Interviewer: Two sequences to start. The target is leucine carboxyl methyltransferase 1 from a yeast of the family Phaffomycetaceae, possibly only one domain of it: MDRNEKIIRSTDYDALSCRISACKKHYLDDKYLQNVIHGLEKFLRFENKISSRRVFNGIVNSVKLPIINRGTYIRTKSIDYVIEEFLREFDGQQVQIVNLGAGSDTRAFQILASRENINWVEFDFKDSTKLKKAIITTDQVLANAVGVDFVPVDDFEIFYTELDDTLISEKYKLISIDLRDIETLKTIISTELDLNAPTLIISECMLCYTESSVSTNIIQSIRSHFTKGVFAIYDPIGGEDNFGSVMIDNLKIRNISMPSLLEFNTLEKYSQRLQELGIKD
The binder is a 92-residue minibinder, and this is the starting design: GLSEEDMEEILKYLENQEDNASPYSLLFLMLPYIILAKEQKEEGMKKIFKKFIKRFKKTAKKLLKKAENHPDKEFIRRRVEALKKKAEELEQ

In silico complex, binder last:
């Protein structure tokens, strides 16, 4: 795993650690979290060998300040609200939810286990999707939640080493991509997604790790493909503050008002905000 | 669910984010007030619900005053009115 992939993996571990802390403090309830933690432990045992226990304990048992737990709670509730409003707006229709840089996020399990008519799509780097695929397919509860076959394995390391990085079912698609590769992104959107279905695109703390011109290209490439799209972006606001917000942008919705969702910013305002925060190209 | 005391701490956390906040930061803060107010109403926590709604209204006034000469004044005003409509629906 190269240096950039290690940084991306570490960022996902930090997000997971924050969610674990918030759940331990009863800010959140996540019945799939332990299944993900168990799968992660199996992976760390072979990848980190000597330091696996220290890395695992750093993720699971890290003590977070109350301000971190409160921020995690507000972020999670804000995104969950947007998802619920989207599902209510299009109740009875087949919809798509696209999570950019999903990492170890557990929302797919929670939502697909209890809701119908959803095509849940997750994009991330190959090492992240490969790990998530291994975690999902070797856990009966997670596999059932996303509608894939459970694979009982004797040797997790051999299984993982031979595993590819894509997982597809009728309701769940886990697809590896570097989102900075715009031409590949356009191809995948055109071939794997329904361009006419109502679509919610989520970016939780992902775009702030890319240059503002790259982030704009990603957003515009996605925006140009869907006729009924909503973009929800949650990034840190104002460099020194610890509060993020949900930005909602209606992509190409004609004759449809979403009065229960808030239309805060256009892509131009988002790009201007990043420049004001000093995020460099 | 969170206790009344925990929700009071969440409210304080949100209020503290308003210090020296730009107009756009204030606009973004109004959404959590509405989201959490809705949840507290649904859980029957009337006292906490009213506190979140009261804070939402104070933040809306503060935002409109700060944005009086802002280049995006009309965009901000329109978004504030959309959020106010949502808050009125919750109070019904």
């Amino acid at each position: 795993m190269d240096r950039n992939e290690k940084i991306i993996r570490s960022t996902d571990y930090d997000a997971l650690s924050c969610r674990i802390s918030a759940c331990k403090k009863h800010y959140l309830d996540d019945k799939y979290l332990q299944n993900v933690i168990h799968g992660l432990e199996k992976f760390l045992r072979f990848e980190n060998k000597i330091s696996s226990r220290r890395v695992f304990n750093g993720i699971v048992n890290s003590v977070k300040l109350p301000i971190i737990n409160r921020g995690t709670y507000i972020r999670t509730k804000s995104i969950d609200y947007v998802i619920e409003e989207f599902l209510r707006e299009f109740d009875g229709q087949q919809v798509q939810i696209v999570n950019l840089g999903a990492g170890s996020d557990t929302r797919a399990f929670q939502i697909l286990a209890s809701r119908e008519n959803i095509n849940w799509v997750e994009f991330d780097f190959k090492d992240s999707t490969k790990l998530k695929k291994a975690i999902i397919t070797t856990d009966q509860v997670l596999a059932n939640a996303v509608g894939v076959d459970f694979v009982p394995v004797d040797d997790f390391e051999i299984f993982y080493t031979e595993l590819d990085d894509t997982l597809i079912s009728e309701k769940y698609k886990l697809i590896s991509i570097d989102l900075r590769d715009i031409e590949t992104l356009k191809t995948i959107i055109s071939t794997e997604l329904d361009l006419n279905a109502p679509t919610l695109i989520i970016s939780e703390c992902m775009l702030c790790y890319t240059e503002s011109s790259v982030s704009t290209n990603i957003i515009q490439s996605i925006r140009s493909h869907f006729t009924k799209g909503v973009f929800a972006i949650y990034d840190p606001i104002g460099g020194e503050d610890n509060f993020g917000s949900v930005m909602i942008d209606n992509l190409k919705i004609r004759n449809i008002s979403m009065p229960s969702l808030l239309e805060f910013n256009t892509l131009e305002k988002y790009s201007q905000r990043l420049q004001e925060l000093g995020i460099k190209d | 669910g969170l206790s009344e005391e925990d929700m009071e701490e969440i409210l304080k956390y949100l209020e503290n984010q308003e210090d020296n906040a730009s107009p756009y930061s204030l606009l973004f803060l109004m959404l959590p007030y509405i989201i959490l107010a809705k949840e507290q109403k649904e859980e029957g926590m009337k006292k906490i619900f009213k506190k979140f709604i009261k804070r939402f209204k104070k933040t809306a006034k503060k935002l409109l005053k700060k944005a009086e000469n802002h280049p995006d004044k009309e965009f901000i005003r329109r978004r504030v009115e959309a959020l106010k409509k949502k808050a009125e629906e919750l109070e019904q």
Where on the target does it sit?

Designer: Mostly against a target helix running from about I67 to R88, with Y73, I74 and Y81 as its greasy patches and R70, K77, E85 and R88 as its charges. Around that helix lie a loop at H26 to D29, a strand and loop region from Y234 to V246, and another loop from P259 to N265. The binder reaches these with its helices 1, 2 and 4 and the loop before helix 1. Both the structures and the binding changes are computed, not measured: a structure prediction model scores the interface of each variant, and we compare those scores.

Interviewer: The first round is F28V, in the binder's helix 2. The starting design is the reference. What happens?

Designer: F28V is predicted to leave binding about unchanged, so the reference stays. F28 lies against the target's S245, M247 and F264. The smaller V28 keeps only S245, and the pose shifts. The loss of aromatic surface is apparently tolerated, perhaps because the shifted pose compensates.

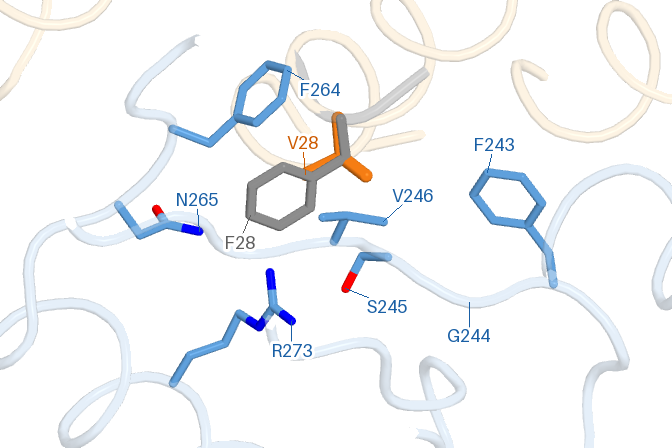
F28V in close-up, with the old side chain gray, the new one orange and target residues including S245, V246 and F264 blue. The close-ups each come from a single predicted structure, whose polar contacts are dashed; the description keeps to bonds found in a majority of the models.

Interviewer: Next comes L31I, also in helix 2. Does it matter which of these two similar side chains is there?

Designer: Hardly, by this prediction: L31I binds about as tightly as the reference, which we keep. L31 touches the target's L262, whereas I31 touches Y81. Elsewhere, the binder's Y24 picks up F264. Both side chains are nonpolar and equal in size, so one greasy contact probably substitutes for another.

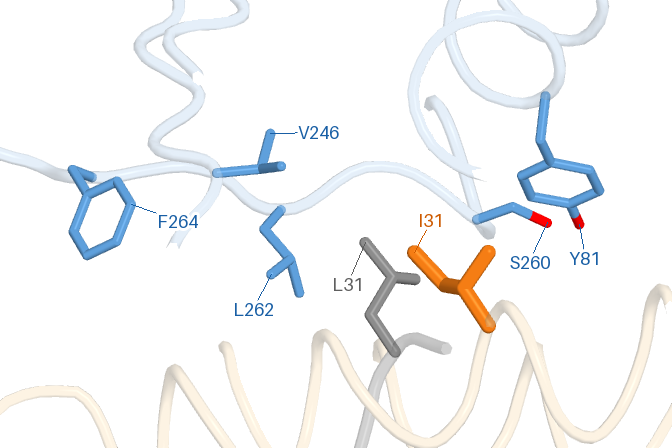
L31I in close-up, with target residues Y81, L262 and F264 among those drawn.

Interviewer: Now L2Y, in the loop before helix 1. How does the larger, aromatic side chain do?

Designer: L2Y is predicted to destabilize the complex severely, and it is not carried forward. L2 packs against the target's Y27 and Y73. With Y2, the model finds no binding arrangement it trusts, so there are no new contacts to interpret. My inference is that the added bulk doesn't fit between those tyrosines.

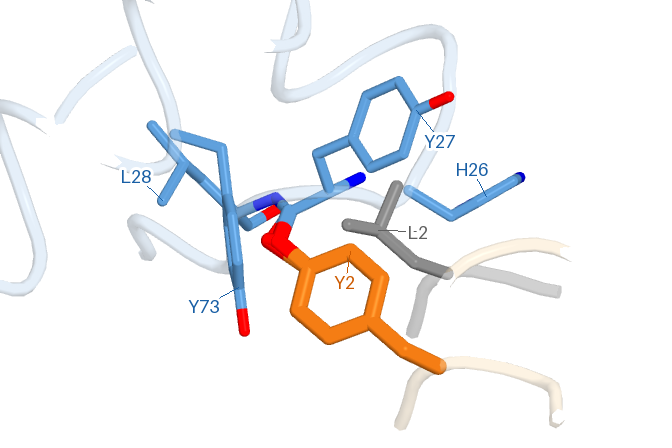
L2Y in close-up, with target residues H26, Y27 and Y73 among those drawn.

Interviewer: E9R reverses a charge in helix 1. What does that do?

Designer: Surprisingly little: E9R is predicted to bind about as well as the reference, which stays in place. E9 forms a salt bridge with the target's R70. R9 still touches R70, but now two positive charges face each other. That should be unfavorable, so the contacts don't explain the result; perhaps this salt bridge contributes little.

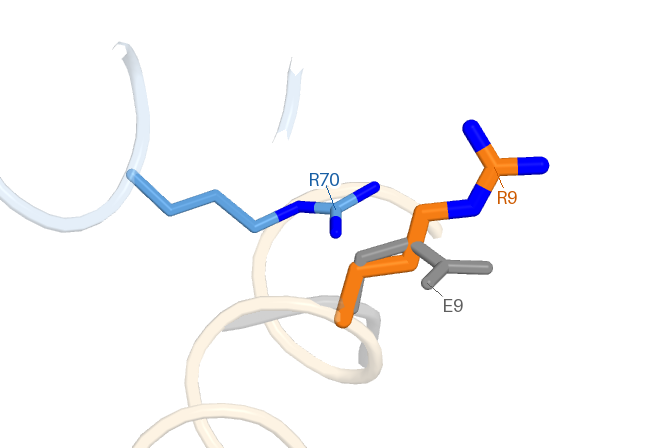
E9R in close-up, with target residue R70 drawn.

Interviewer: L83K puts a charge into helix 4. The outcome?

Designer: L83K is predicted to bind far more weakly, and the reference is unchanged. L83 has no steady contact with the target in this design, and the variant gives no reliable pose to compare. So the contacts can't account for the damage. A charge replacing a greasy side chain may upset nonpolar surroundings, but that is only an inference.

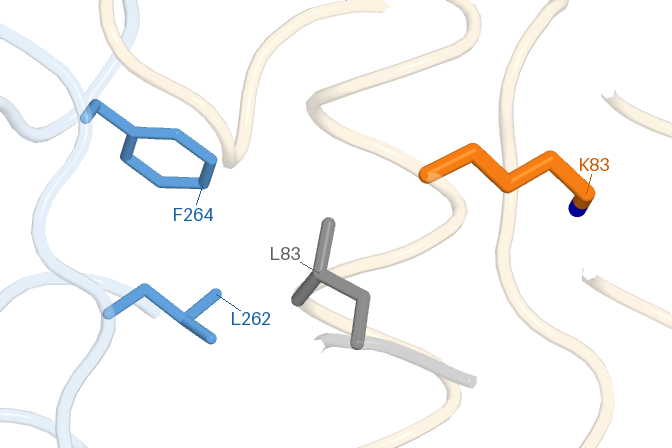
L83K, laid onto the earlier design's pose, with target residues L262 and F264 drawn.

Interviewer: And L36E, in helix 2?

Designer: That one is also predicted to destabilize the complex by a large margin, so L36 remains. It packs against the target's Y73. Once glutamate replaces it, the predicted interface is no longer dependable. The likely reason is polarity: a negative charge is a poor replacement for a greasy side chain against an aromatic ring.

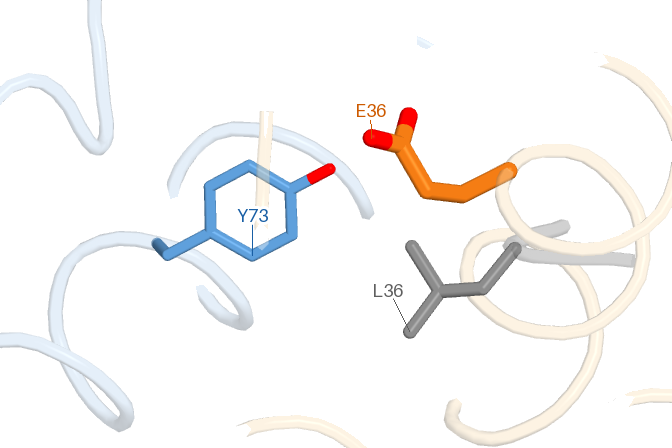
L36E in close-up, with target residue Y73 drawn.

Interviewer: Q17K is at the far end of helix 1. Neutral to positive: what follows?

Designer: Q17K is predicted to bind more tightly, and it becomes the new reference. Q17 only packs against the target's F243. K17 keeps that contact and adds a salt bridge with D241. Nearby, the binder's Y13 also reaches D241 and L36 reaches K77, while P32 lets go of F243. The simplest inference is that a positive charge suits the acidic D241.

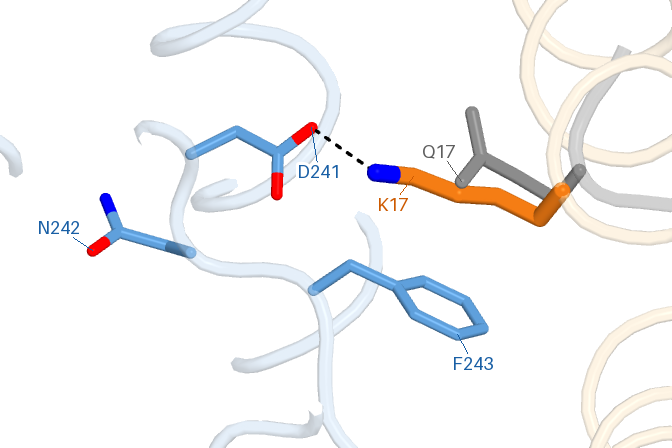
Q17K in close-up, with target residues D241, N242 and F243 drawn.

Interviewer: The next round makes two changes at once, L2P in the first loop and D6Q at the start of helix 1. How does the pair do on top of K17?

Designer: Together, L2P and D6Q are predicted to stabilize the complex strongly, and both are carried forward. P2 keeps the contacts with Y27 and Y73. D6 has no steady contact with the target, whereas Q6 packs on Y27 and its side chain hydrogen-bonds to the backbone of K25. That new bond may help, but this round cannot divide the credit between the two changes.

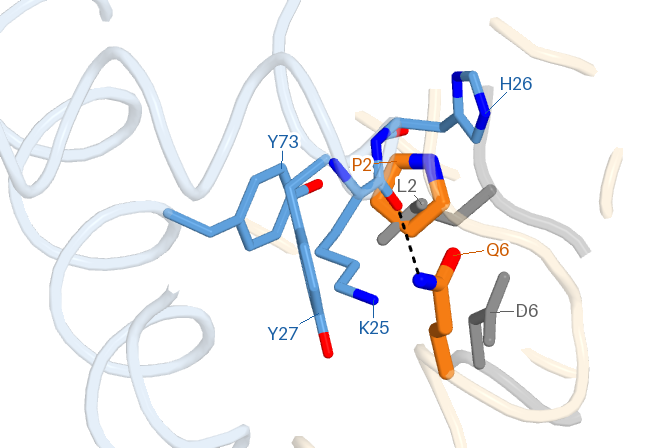
L2P and D6Q in close-up, with target residues K25, H26, Y27 and Y73 drawn.

Interviewer: Back to position 9, with E9G. What if the side chain goes altogether?

Designer: E9G is predicted to make no real difference, and the reference keeps E9. The salt bridge with R70 disappears, leaving G9 only a glancing contact there. Glutamate, arginine and glycine thus all come out about level, each pair compared in its own background. The inference is that binding doesn't depend much on this side chain.

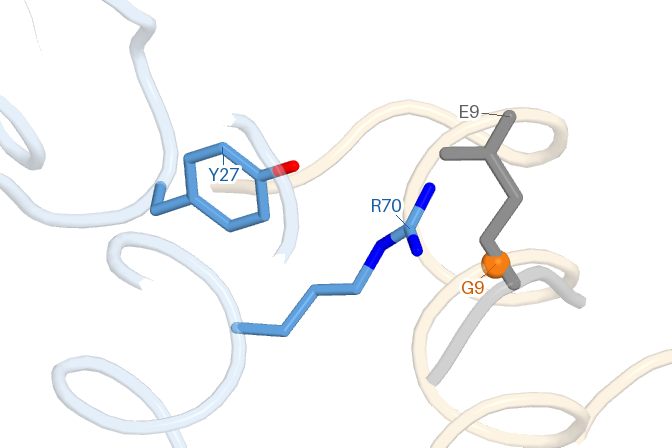
E9G in close-up, with target residues Y27 and R70 drawn.

Interviewer: P2F returns to the first loop. Does an aromatic fare differently now that Q6 is in place?

Designer: No, P2F is predicted to weaken binding greatly, so P2 stays. F2 still meets Y27 and Y73 and even adds H26. But Q6 loses both its hydrogen bond to the K25 backbone and its packing on Y27, and the binder's M7 loses Y73. The bulkier ring probably disturbs its neighbors, which would also fit the earlier tyrosine result.

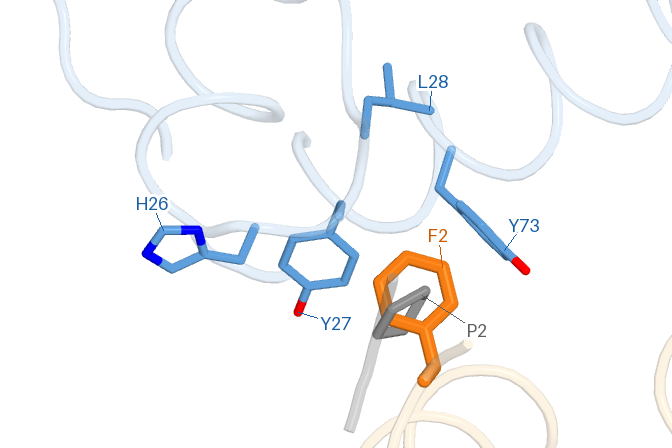
P2F in close-up, with target residues H26, Y27 and Y73 among those drawn.

Interviewer: Q6T tests a shorter polar side chain at position 6. Is it enough?

Designer: Not according to the prediction: Q6T binds more weakly than the reference, which keeps Q6. T6 still packs on Y27 but no longer hydrogen-bonds to the K25 backbone. Threonine is probably too short to make that bond. The binder's L31 also loses L262, so the lost bond may not be the whole story.

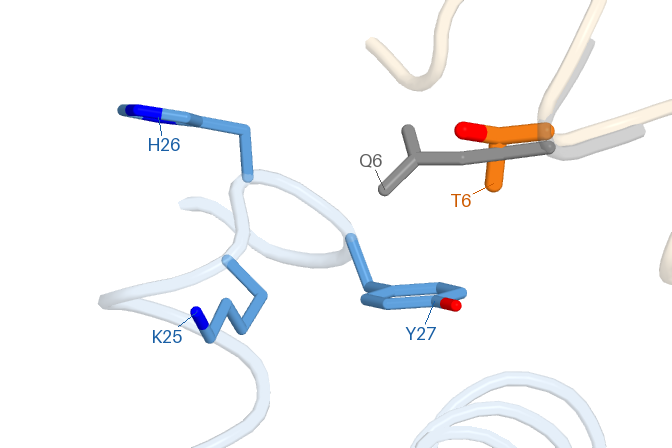
Q6T in close-up, with target residues K25, H26 and Y27 drawn.

Interviewer: R79N is in helix 4. What does losing the positive charge cost?

Designer: Nothing noticeable: R79N is predicted to bind about equally well, and R79 stays in the reference. The arginine side chain packs on the target's E263 and hydrogen-bonds to its backbone. N79 merely grazes S260, L262 and E263. The binder's F75 gains a contact with E263, which may offset part of the loss.

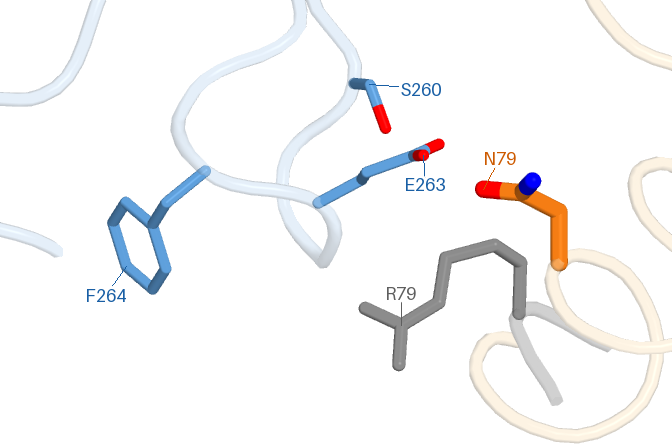
R79N in close-up, with target residues S260, E263 and F264 drawn.

Interviewer: P32V swaps a proline in the middle of helix 2. The result?

Designer: P32V is predicted to bind more tightly, and V32 joins the reference. Either side chain packs on the target's I74. Around it, F28 gains S78 and F243, while I10 and Y13 lose I74. This mixed exchange doesn't clearly explain the gain. One possibility is that valine, unlike proline, has a backbone NH that can take part in the helix's hydrogen bonding.

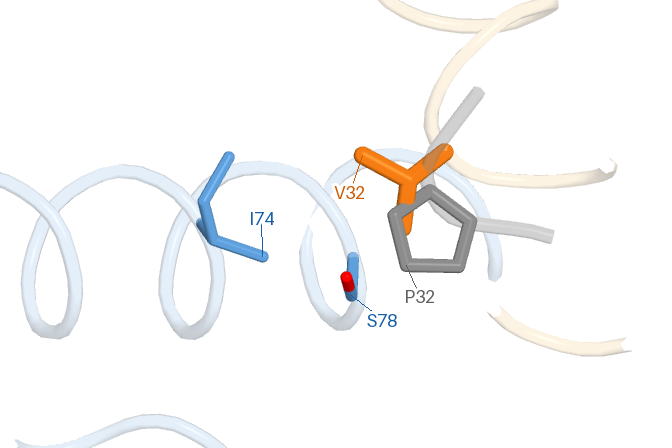
P32V in close-up, with target residues I74 and S78 drawn.

Interviewer: R79M goes back to helix 4, this time with a long greasy side chain. Any effect?

Designer: R79M is predicted to be about as stable in complex as the reference, which again keeps R79. The salt bridge with E263 is lost, M79 only brushes L261, and F75 no longer packs on F264. As neither asparagine nor methionine changes much, the arginine's charge seems dispensable here.

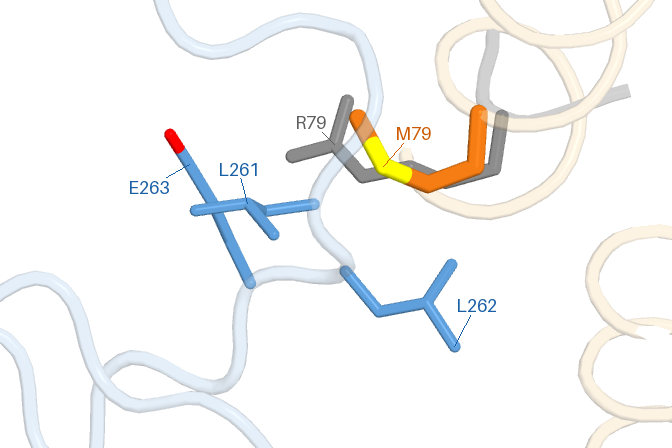
R79M in close-up, with target residues L261, L262 and E263 drawn.

Interviewer: And F75E, one turn earlier in the same helix?

Designer: The predicted binding stays about the same, so F75 is retained. F75 packs on the target's F264, and E75 has no steady contact at all. R79, however, now hydrogen-bonds to the backbone of F264. That new bond may make up for the lost aromatic contact.

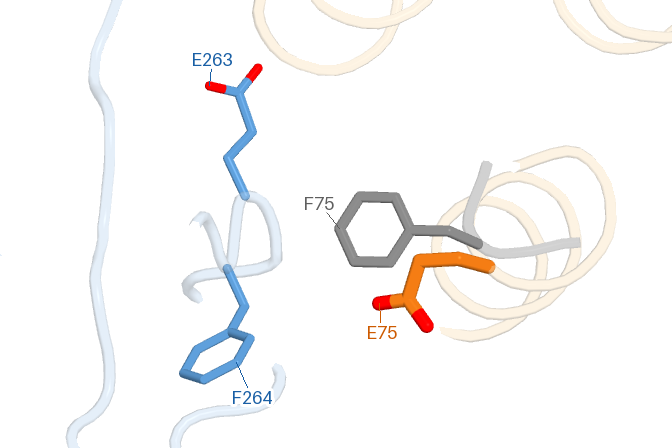
F75E in close-up, with target residues E263 and F264 drawn.

Interviewer: So which design is the overall best, and how does it compare with the start?

Designer: It is the reference after P32V, carrying L2P, D6Q, Q17K and V32. It is predicted to bind far more tightly than the starting design, with a confident interface. Whether it binds in reality is unknown. The best design: GPSEEQMEEILKYLENKEDNASPYSLLFLMLVYIILAKEQKEEGMKKIFKKFIKRFKKTAKKLLKKAENHPDKEFIRRRVEALKKKAEELEQ

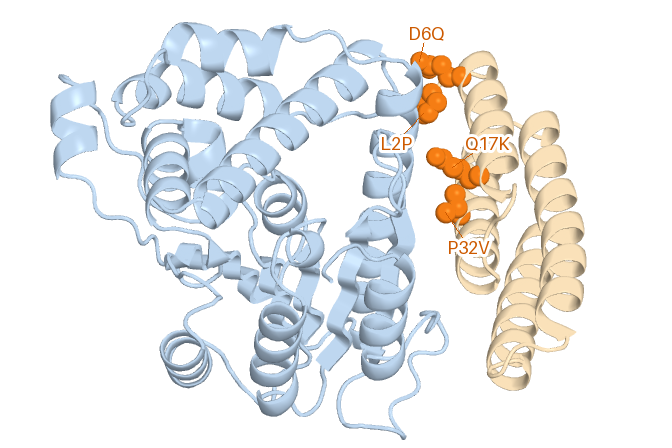
The whole final complex, with the target pale blue, the binder pale orange and the side chains that differ from the start shown as orange spheres.

Interviewer: What does this target want from a binder, then?

Designer: The predictions favor a compact, nonpolar residue at position 2, beside Y27 and Y73. Proline is in the best design, and both aromatics tried there do badly. Position 6 favors a polar side chain long enough to reach the K25 backbone: glutamine beats threonine. How much proline and glutamine each add over the original pair remains unresolved.

At position 17, lysine suits D241 while still packing on F243. In helix 2, position 36 should stay greasy against Y73, and position 32 favors valine over proline, for reasons the contacts leave open. Leucine at 83 is also worth keeping; in the final model it packs on L262.

Other positions look forgiving. E9 and R79 form salt bridges with R70 and E263, yet replacing them costs little. F28V, L31I and F75E are also tolerated, each tested singly, so that doesn't show they could all change together.

What to avoid is bulk at position 2 and charge at positions 36 and 83. The broader lesson is that a visible contact isn't necessarily an important one: the predictions favor matching charge, size and polarity at the sensitive positions over preserving every salt bridge.